# Substitutions in a nanobody against bacterial cytidine deaminase

The starting design is a 119-residue nanobody that sits against bacterial cytidine deaminase using all three of its binding loops, CDR1, CDR2 and CDR3. All structures and binding changes described here are computed predictions, not measurements.

Target sequence: MNTAQLISEARQAQSKAYAPYSNFQVGAALLTASGKIYQGANIENSSFGLTVCAERNAVFKAVYDGERDLAAIAVCSSGSGYVYPCGACLQVLAEFSPQIRVIISNENDDFREYELKELLPQIFSL

Starting nanobody: QVQLQESGGGLVQAGGSLRLSCAASGTIFSSIAMGWYRQAPGKQREWVAGIASNGNTDYADFVKGRFTISRDNAKNTVFLQMNSLKPEDTAVYYCNRFYPGYHYDGDPWGKGTQVTVSS

Co-folded model of the target and the binder:
Amino acid sequence: MNTAQLISEARQAQSKAYAPYSNFQVGAALLTASGKIYQGANIENSSFGLTVCAERNAVFKAVYDGERDLAAIAVCSSGSGYVYPCGACLQVLAEFSPQIRVIISNENDDFREYELKELLPQIFSL
Amino acid sequence: QVQLQESGGGLVQAGGSLRLSCAASGTIFSSIAMGWYRQAPGKQREWVAGIASNGNTDYADFVKGRFTISRDNAKNTVFLQMNSLKPEDTAVYYCNRFYPGYHYDGDPWGKGTQVTVSS
Repeated sequence: MNTAQLISEARQAQSKAYAPYSNFQVGAALLTASGKIYQGANIENSSFGLTVCAERNAVFKAVYDGERDLAAIAVCSSGSGYVYPCGACLQVLAEFSPQIRVIISNENDDFREYELKELLPQIFSL
Repeated sequence: QVQLQESGGGLVQAGGSLRLSCAASGTIFSSIAMGWYRQAPGKQREWVAGIASNGNTDYADFVKGRFTISRDNAKNTVFLQMNSLKPEDTAVYYCNRFYPGYHYDGDPWGKGTQVTVSS
């Protein structure tokens, strides 16, 4: 698997978003250490705190299947810029694989790649 | 690009009311969710209230029953009616596009509007 292929999987997932409240569709593709890929898209709720992000949907499917070693996750959105996982999504990723690579793409499939720990300190320093 | 201008802040005694306004430009306002946030000195910015494109609203627990968010799509404006104000509501209040479950760095923040509640 390469980064471009994982971003393509995330882009496919984005079309399955349920985002009637924000009109902001997000797709994610999770690669496990065994080489399996799990897609996820955001599923919003009218009670906004019950919204489940694309990353968590992908992770929950993988864990349900018994895949707990996570290698990388790619995230894309319907916006032109980069979308960053929130602290809750980063914490869920860290529970299973604190060394996971996080790949975030823009509308042109340019990407930024982070180790998870880079995003946690960045969130707190904002 | 969204451009935002908050107004309506001020000094008010505890138990009083204020109505904040947020003028938005540079986007299709009627199709997006909007939110109000606040930041007290030395604290992180926190979400206060959100309003979906279809008008559905939600609130942080610490303001439920006291604050009401609304929108006027014809004027590209979001409002926050703040009643029964408490000293702990003192903060700079900001509006922005709201993304349930995400941080999106594509939208700049406005200057905010200061709300100060005296005891």

Residues are numbered sequentially along each chain, not by an antibody scheme. CDR1 and CDR2 meet the target loop from Pro20 to Asn23, and CDR2 also rests on target Phe48. In CDR3, Tyr102 reaches target Cys53 and Glu55, while His103 to Asp105 run alongside the target loop from Ser80 to Cys86. Every substitution is in the binder, and the starting design is the first running best.

1. It would seem that Phe98Pro leaves predicted affinity for the target lower. Proline still touches target Phe48, but binder Ser53 loses its backbone hydrogen bond with target Tyr21, and binder Asp58 no longer packs against target Phe48. Proline restricts the backbone at the base of CDR3, which may disturb how the neighbouring loop is seated. Phe98 stays.

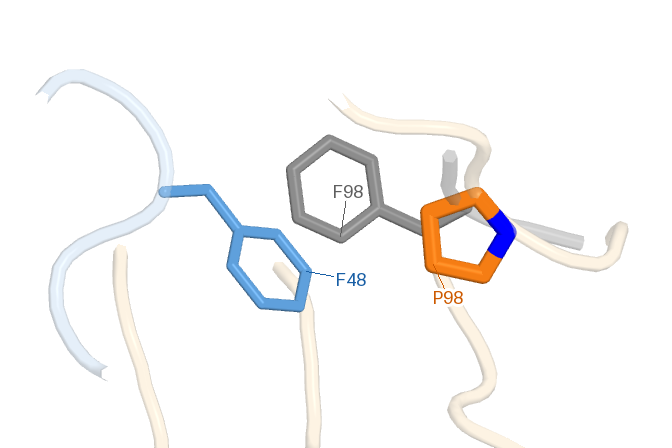
Phe98Pro beside target Phe48, with the old side chain in gray, the new one in orange and the target in blue. Here and below, any dashes link polar atoms that lie close in one sampled model; only those that persist from model to model count as bonds in the text.

2. As modelled, Ser31Asn + Asn54Asp renders the binder about as sticky toward the target as before. Position 31 gives up its backbone hydrogen bond to target Asn23, and position 54, formerly settled against target Tyr21, now only grazes it. Neither contact appears essential, and the pair is not kept.

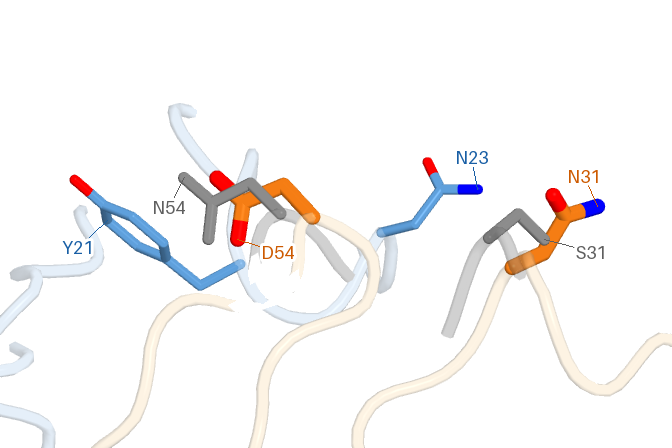
Ser31Asn + Asn54Asp beside target Tyr21 and Asn23.

3. If Tyr99Lys + Gly101Ala + Tyr102Met is tested, it is expected to come out far behind the running best. Originally, binder Tyr99 lies on target Phe24, Gly101 skims target Cys86 and Cys89, and Tyr102 hydrogen-bonds to target Glu55 and the Ala54 backbone. The variant cannot be placed reliably on the target, so its contacts are unknown. Removing two aromatic rings and a flexible glycine together may undo the fit of CDR3, but no single change can be blamed. All three are discarded.

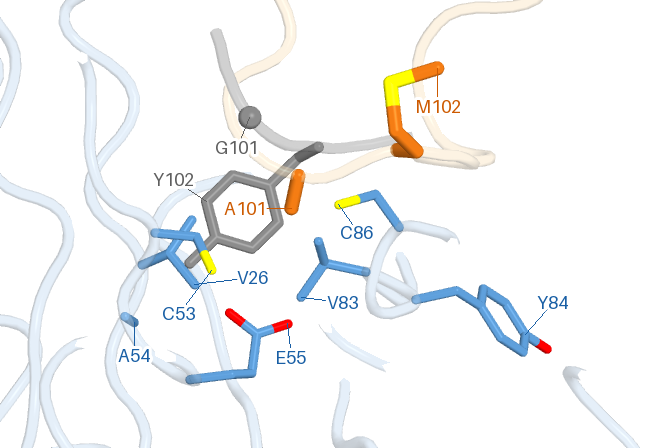
Tyr102Met + Gly101Ala with target residues including Val26, Cys53, Glu55 and Cys86.

4. For the Asn56Thr variant, predicted binding persists essentially unchanged. Asparagine at this CDR2 position brushes target Tyr21, Ser46 and Phe48, whereas threonine makes firmer contact with Ser46 alone. That small gain seems insufficient to matter, and Asn56 is retained.

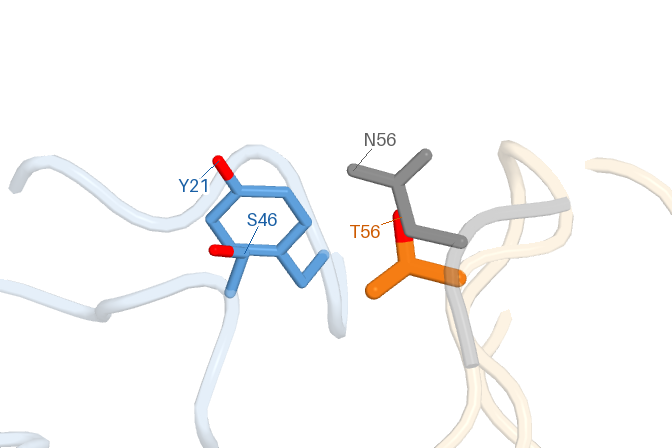
Asn56Thr beside target Tyr21 and Ser46.

5. Consider Tyr102Ile, which is predicted to leave binding about where it was. Isoleucine cannot make the tyrosine's hydrogen bonds to target Ala54 and Glu55, but it keeps contact with target Val26 and Val83 and adds Phe24. Elsewhere, binder Pro100 gains contact with target Glu44, and binder Ser31 loses its bond to target Asn23. Nonpolar packing may compensate for the lost polar contacts. The running best keeps Tyr102.

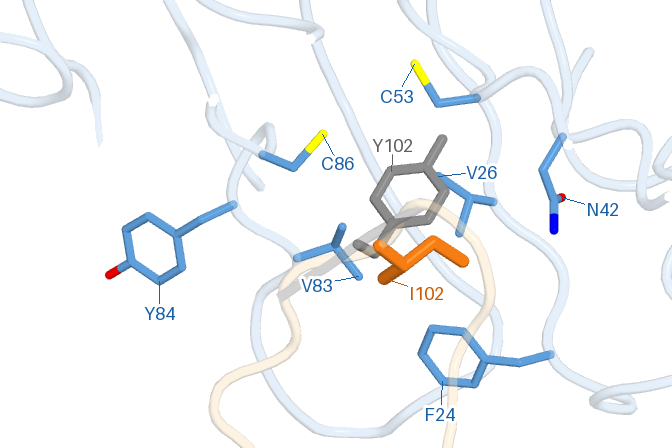
Tyr102Ile with target residues including Phe24, Val26, Cys53 and Val83.

6. It would seem that Ser31Thr + Phe98Met + Pro100Leu leaves computed affinity roughly unchanged. Thr31 preserves the backbone hydrogen bond to target Asn23, and Met98 takes over the contact with target Phe48. In CDR3, Leu100 still meets target Ser22 and Phe48 while exchanging Thr51 for Glu44. These largely equivalent contacts fit the neutral result, and the set is not carried forward.

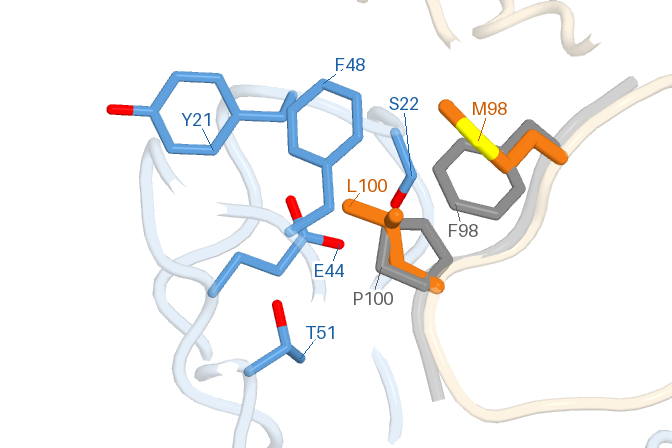
Pro100Leu + Phe98Met with target Tyr21, Ser22, Glu44, Phe48 and Thr51.

7. In the prediction, Tyr102Ile + Asp105Trp renders the binder less sticky toward the target. Tryptophan adds hydrogen bonds to the backbone of target Tyr84 and Pro85, but the nanobody shifts, and Ile102 now lies against target Thr51, Cys53 and Cys86. Although other bonds form, binder His103 loses its backbone pairing with target Tyr84, and binder Tyr104 its bond to target Ser80. Since Tyr102Ile alone is neutral, the bulky tryptophan probably causes the setback, by itself or together with isoleucine. The pair is dropped.

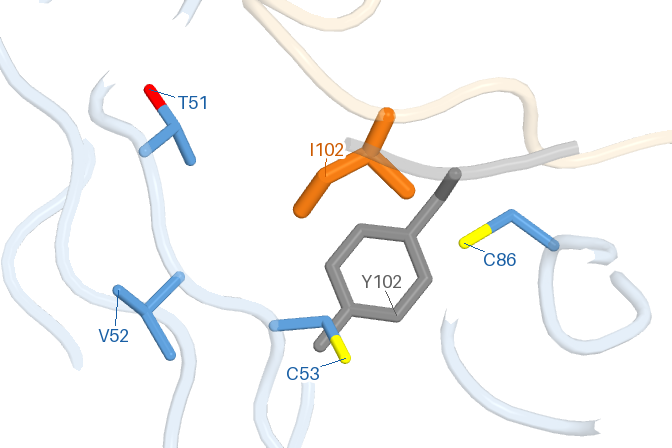
Tyr102Ile near target Thr51, Val52, Cys53 and Cys86, with the old binder superimposed on the new pose.

8. If Tyr104Met is tested, it is predicted to come out ahead of the running best. Methionine gives up hydrogen bonds to the backbone of target Ser80 and Gly81, yet keeps the packing against Phe24, Gly81, Tyr82 and Val83 and extends it to Gly79 and Ser80. Binder Tyr102 also gains contact with target Phe24, while binder Ser31 loses its bond to target Asn23. A nonpolar side chain slimmer than tyrosine may fit this target loop more comfortably. Met104 enters the running best.

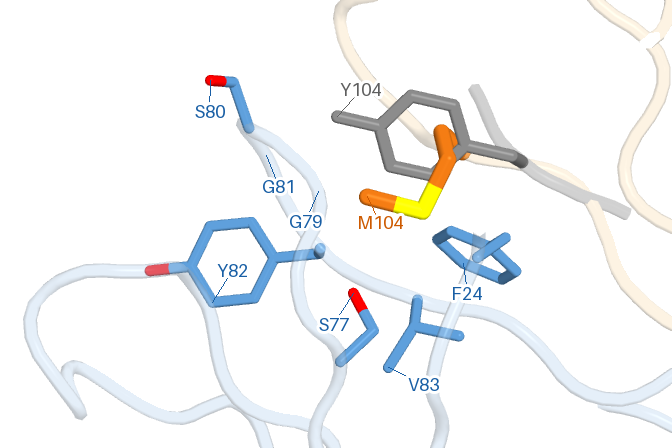
Tyr104Met with target Phe24, Ser77 and Gly79 through Val83.

9. For the Ser31Thr + Pro100Phe variant, modelled binding improves. In the running best, binder Pro100 packs only against target Ser22, whereas phenylalanine spans target Tyr21, Ser22, Glu44, Phe48 and Thr51. Thr31 restores the backbone bond to target Asn23, though binder Gly101 loses one with target Cys86. A ring filling the space between two target aromatics is a plausible explanation, but the trial does not separate the two substitutions. Both are carried forward.

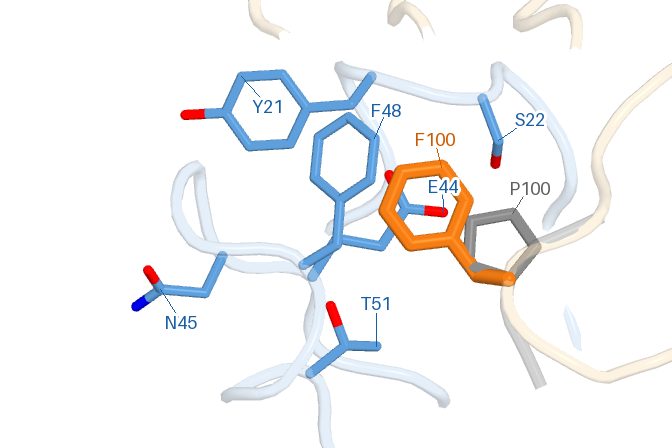
Pro100Phe with target Tyr21, Ser22, Glu44, Asn45, Phe48 and Thr51.

10. Consider Asn56Val, which is expected to improve binding. Valine packs against target Tyr21, Ser46 and Phe48, all of which asparagine only brushes, although binder Ala52 loses contact with target Phe48. A wholly nonpolar side chain probably suits this aromatic patch. The similarly shaped but more polar threonine brings no gain in trial 4, albeit in an earlier design. Val56 joins the running best.

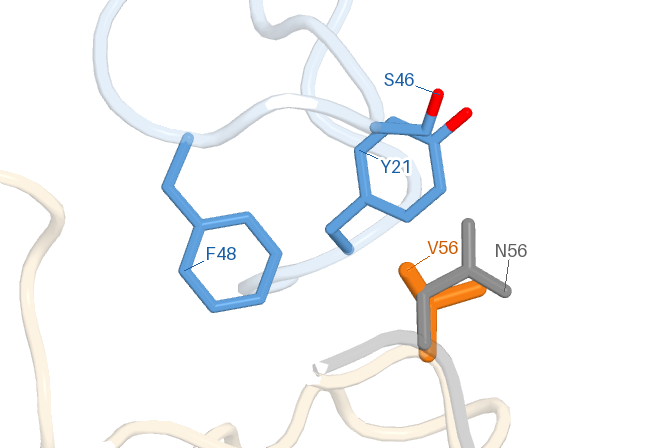
Asn56Val beside target Tyr21, Ser46 and Phe48.

11. It would seem that Asp58Ser leaves predicted affinity lower. Aspartate at this CDR2 position both rests against target Phe48 and hydrogen-bonds to its backbone. Serine keeps the packing but loses the bond, presumably because it is too short to reach. Asp58 stays.

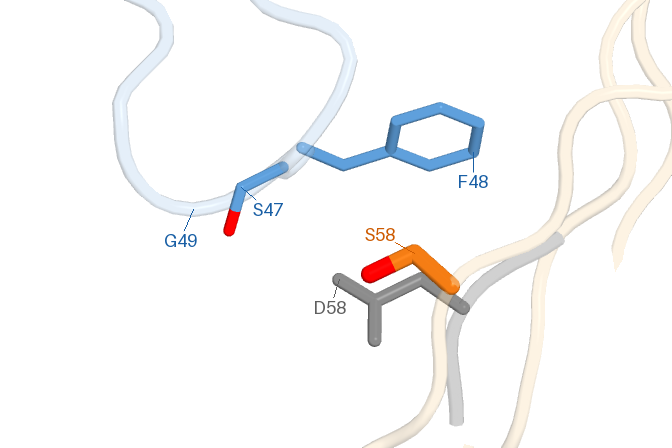
Asp58Ser beside target Ser47, Phe48 and Gly49.

12. As computed, Met104Val renders the binder neither appreciably more nor less sticky. Valine keeps contact with target Phe24 and Gly81 but loses Gly79, Tyr82 and Val83, while binder Ser53 gains a hydrogen bond to target Asn23. Methionine's longer reach therefore seems dispensable, suggesting that the gain in trial 8 owes more to replacing tyrosine than to adding contacts. Met104 is retained.

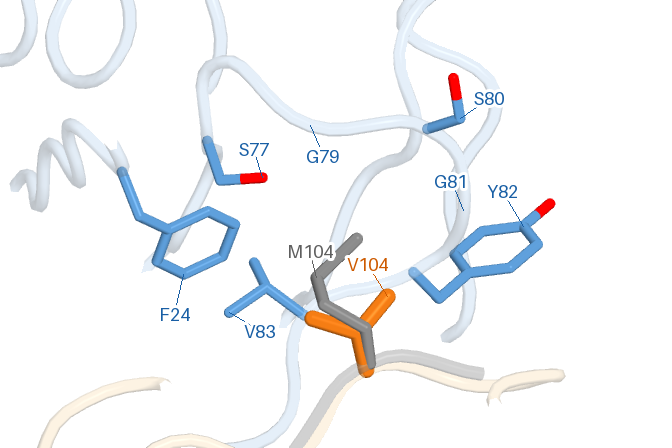
Met104Val with target Phe24, Ser77 and Gly79 through Val83.

13. If Phe98Met + His103Val + Asp105Glu is tested, it is expected to come out ahead of the running best. Met98 still meets target Phe48, and Val103 keeps the backbone pairing with target Tyr84 while losing histidine's packing there. Glu105 repeats what aspartate already does in the running best: it pairs with the backbone of target Tyr82, lies against Tyr82 and Tyr84, and forms a salt bridge with target Arg112. Binder Ser53 gains a bond to target Asn23, but that also happens in the neutral trial 12. The contacts do not explain the gain, and all three substitutions are carried forward together.

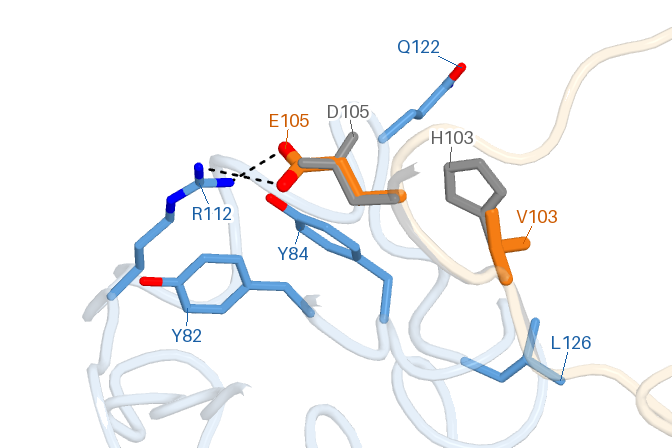
Asp105Glu + His103Val with target residues including Tyr82, Tyr84 and Arg112.

14. For the Thr31Ile + Asp58Asn + Phe100Asn variant, predicted binding deteriorates. Ile31 keeps the backbone bond to target Asn23, and Asn58 keeps the bond to target Phe48 while adding one to Ser46. Asn100 touches and hydrogen-bonds to target Thr51 but abandons Tyr21, Ser22, Glu44 and Phe48, and binder Ser53 loses a bond to the target Tyr21 backbone. Loss of the ring's broad packing is the likeliest cause, though it is not isolated. The set is rejected.

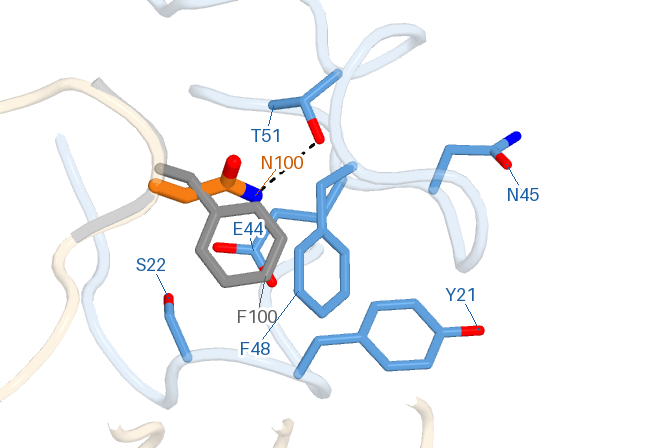
Phe100Asn with target Tyr21, Ser22, Glu44, Asn45, Phe48 and Thr51.

15. Consider Gly101Asp, which is predicted to worsen binding. Glycine only skims target Cys86, whereas aspartate pairs with its backbone, presses against target Cys53 and Cys89, and forms a salt bridge with target Arg56. These added contacts do not account for the decline. Burying a charge, or losing glycine's backbone freedom within CDR3, may cost more than they return. Gly101 stays.

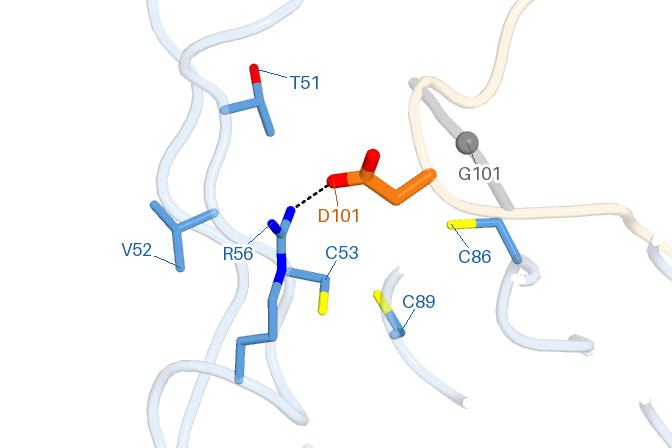
Gly101Asp with target residues including Cys53, Arg56, Cys86 and Cys89.

The best design overall is the one from trial 13, carrying Ser31Thr + Asn56Val + Phe98Met + Pro100Phe + His103Val + Tyr104Met + Asp105Glu. It is predicted to bind far better than the starting design, and its interface is modelled with confidence.

Final nanobody: QVQLQESGGGLVQAGGSLRLSCAASGTIFSTIAMGWYRQAPGKQREWVAGIASNGVTDYADFVKGRFTISRDNAKNTVFLQMNSLKPEDTAVYYCNRMYFGYVMEGDPWGKGTQVTVSS

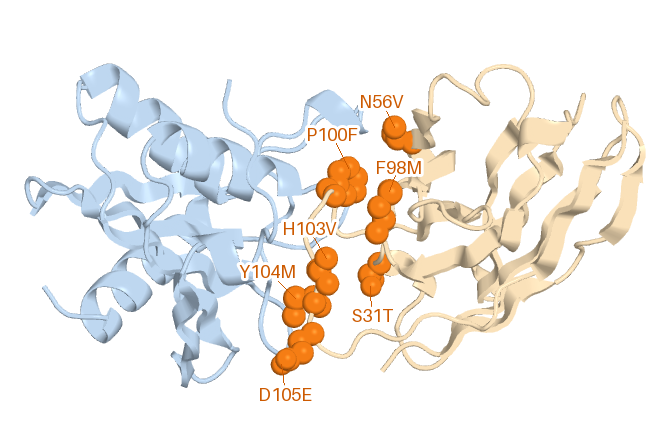
The whole final complex, with the target in pale blue, the binder in pale orange and the side chains that differ from the start as orange spheres.

The predictions favour a binder that covers target Tyr21 and Phe48 with nonpolar side chains: valine at position 56, phenylalanine or methionine at 98, and probably a broad aromatic ring at 100. Around this patch, binder Ser53 and Asp58 hydrogen-bond to the target backbone, and position 58 appears to need enough length to do so.

Along the rest of CDR3, the favoured arrangement places Tyr99 and a nonaromatic, nonpolar residue at 104, methionine or valine, against target Phe24. Position 102 holds a tyrosine reaching target Glu55, although isoleucine is tolerated in the starting design. Val103 and Glu105 pair with the backbone of target Tyr84 and Tyr82, with the acidic side chain meeting target Arg112.

The predictions disfavour proline at 98, serine at 58 and aspartate in place of Gly101. On the less direct evidence of combined substitutions, they also disfavour tryptophan at 105, asparagine at 100, and replacing Tyr99, Gly101 and Tyr102 at once.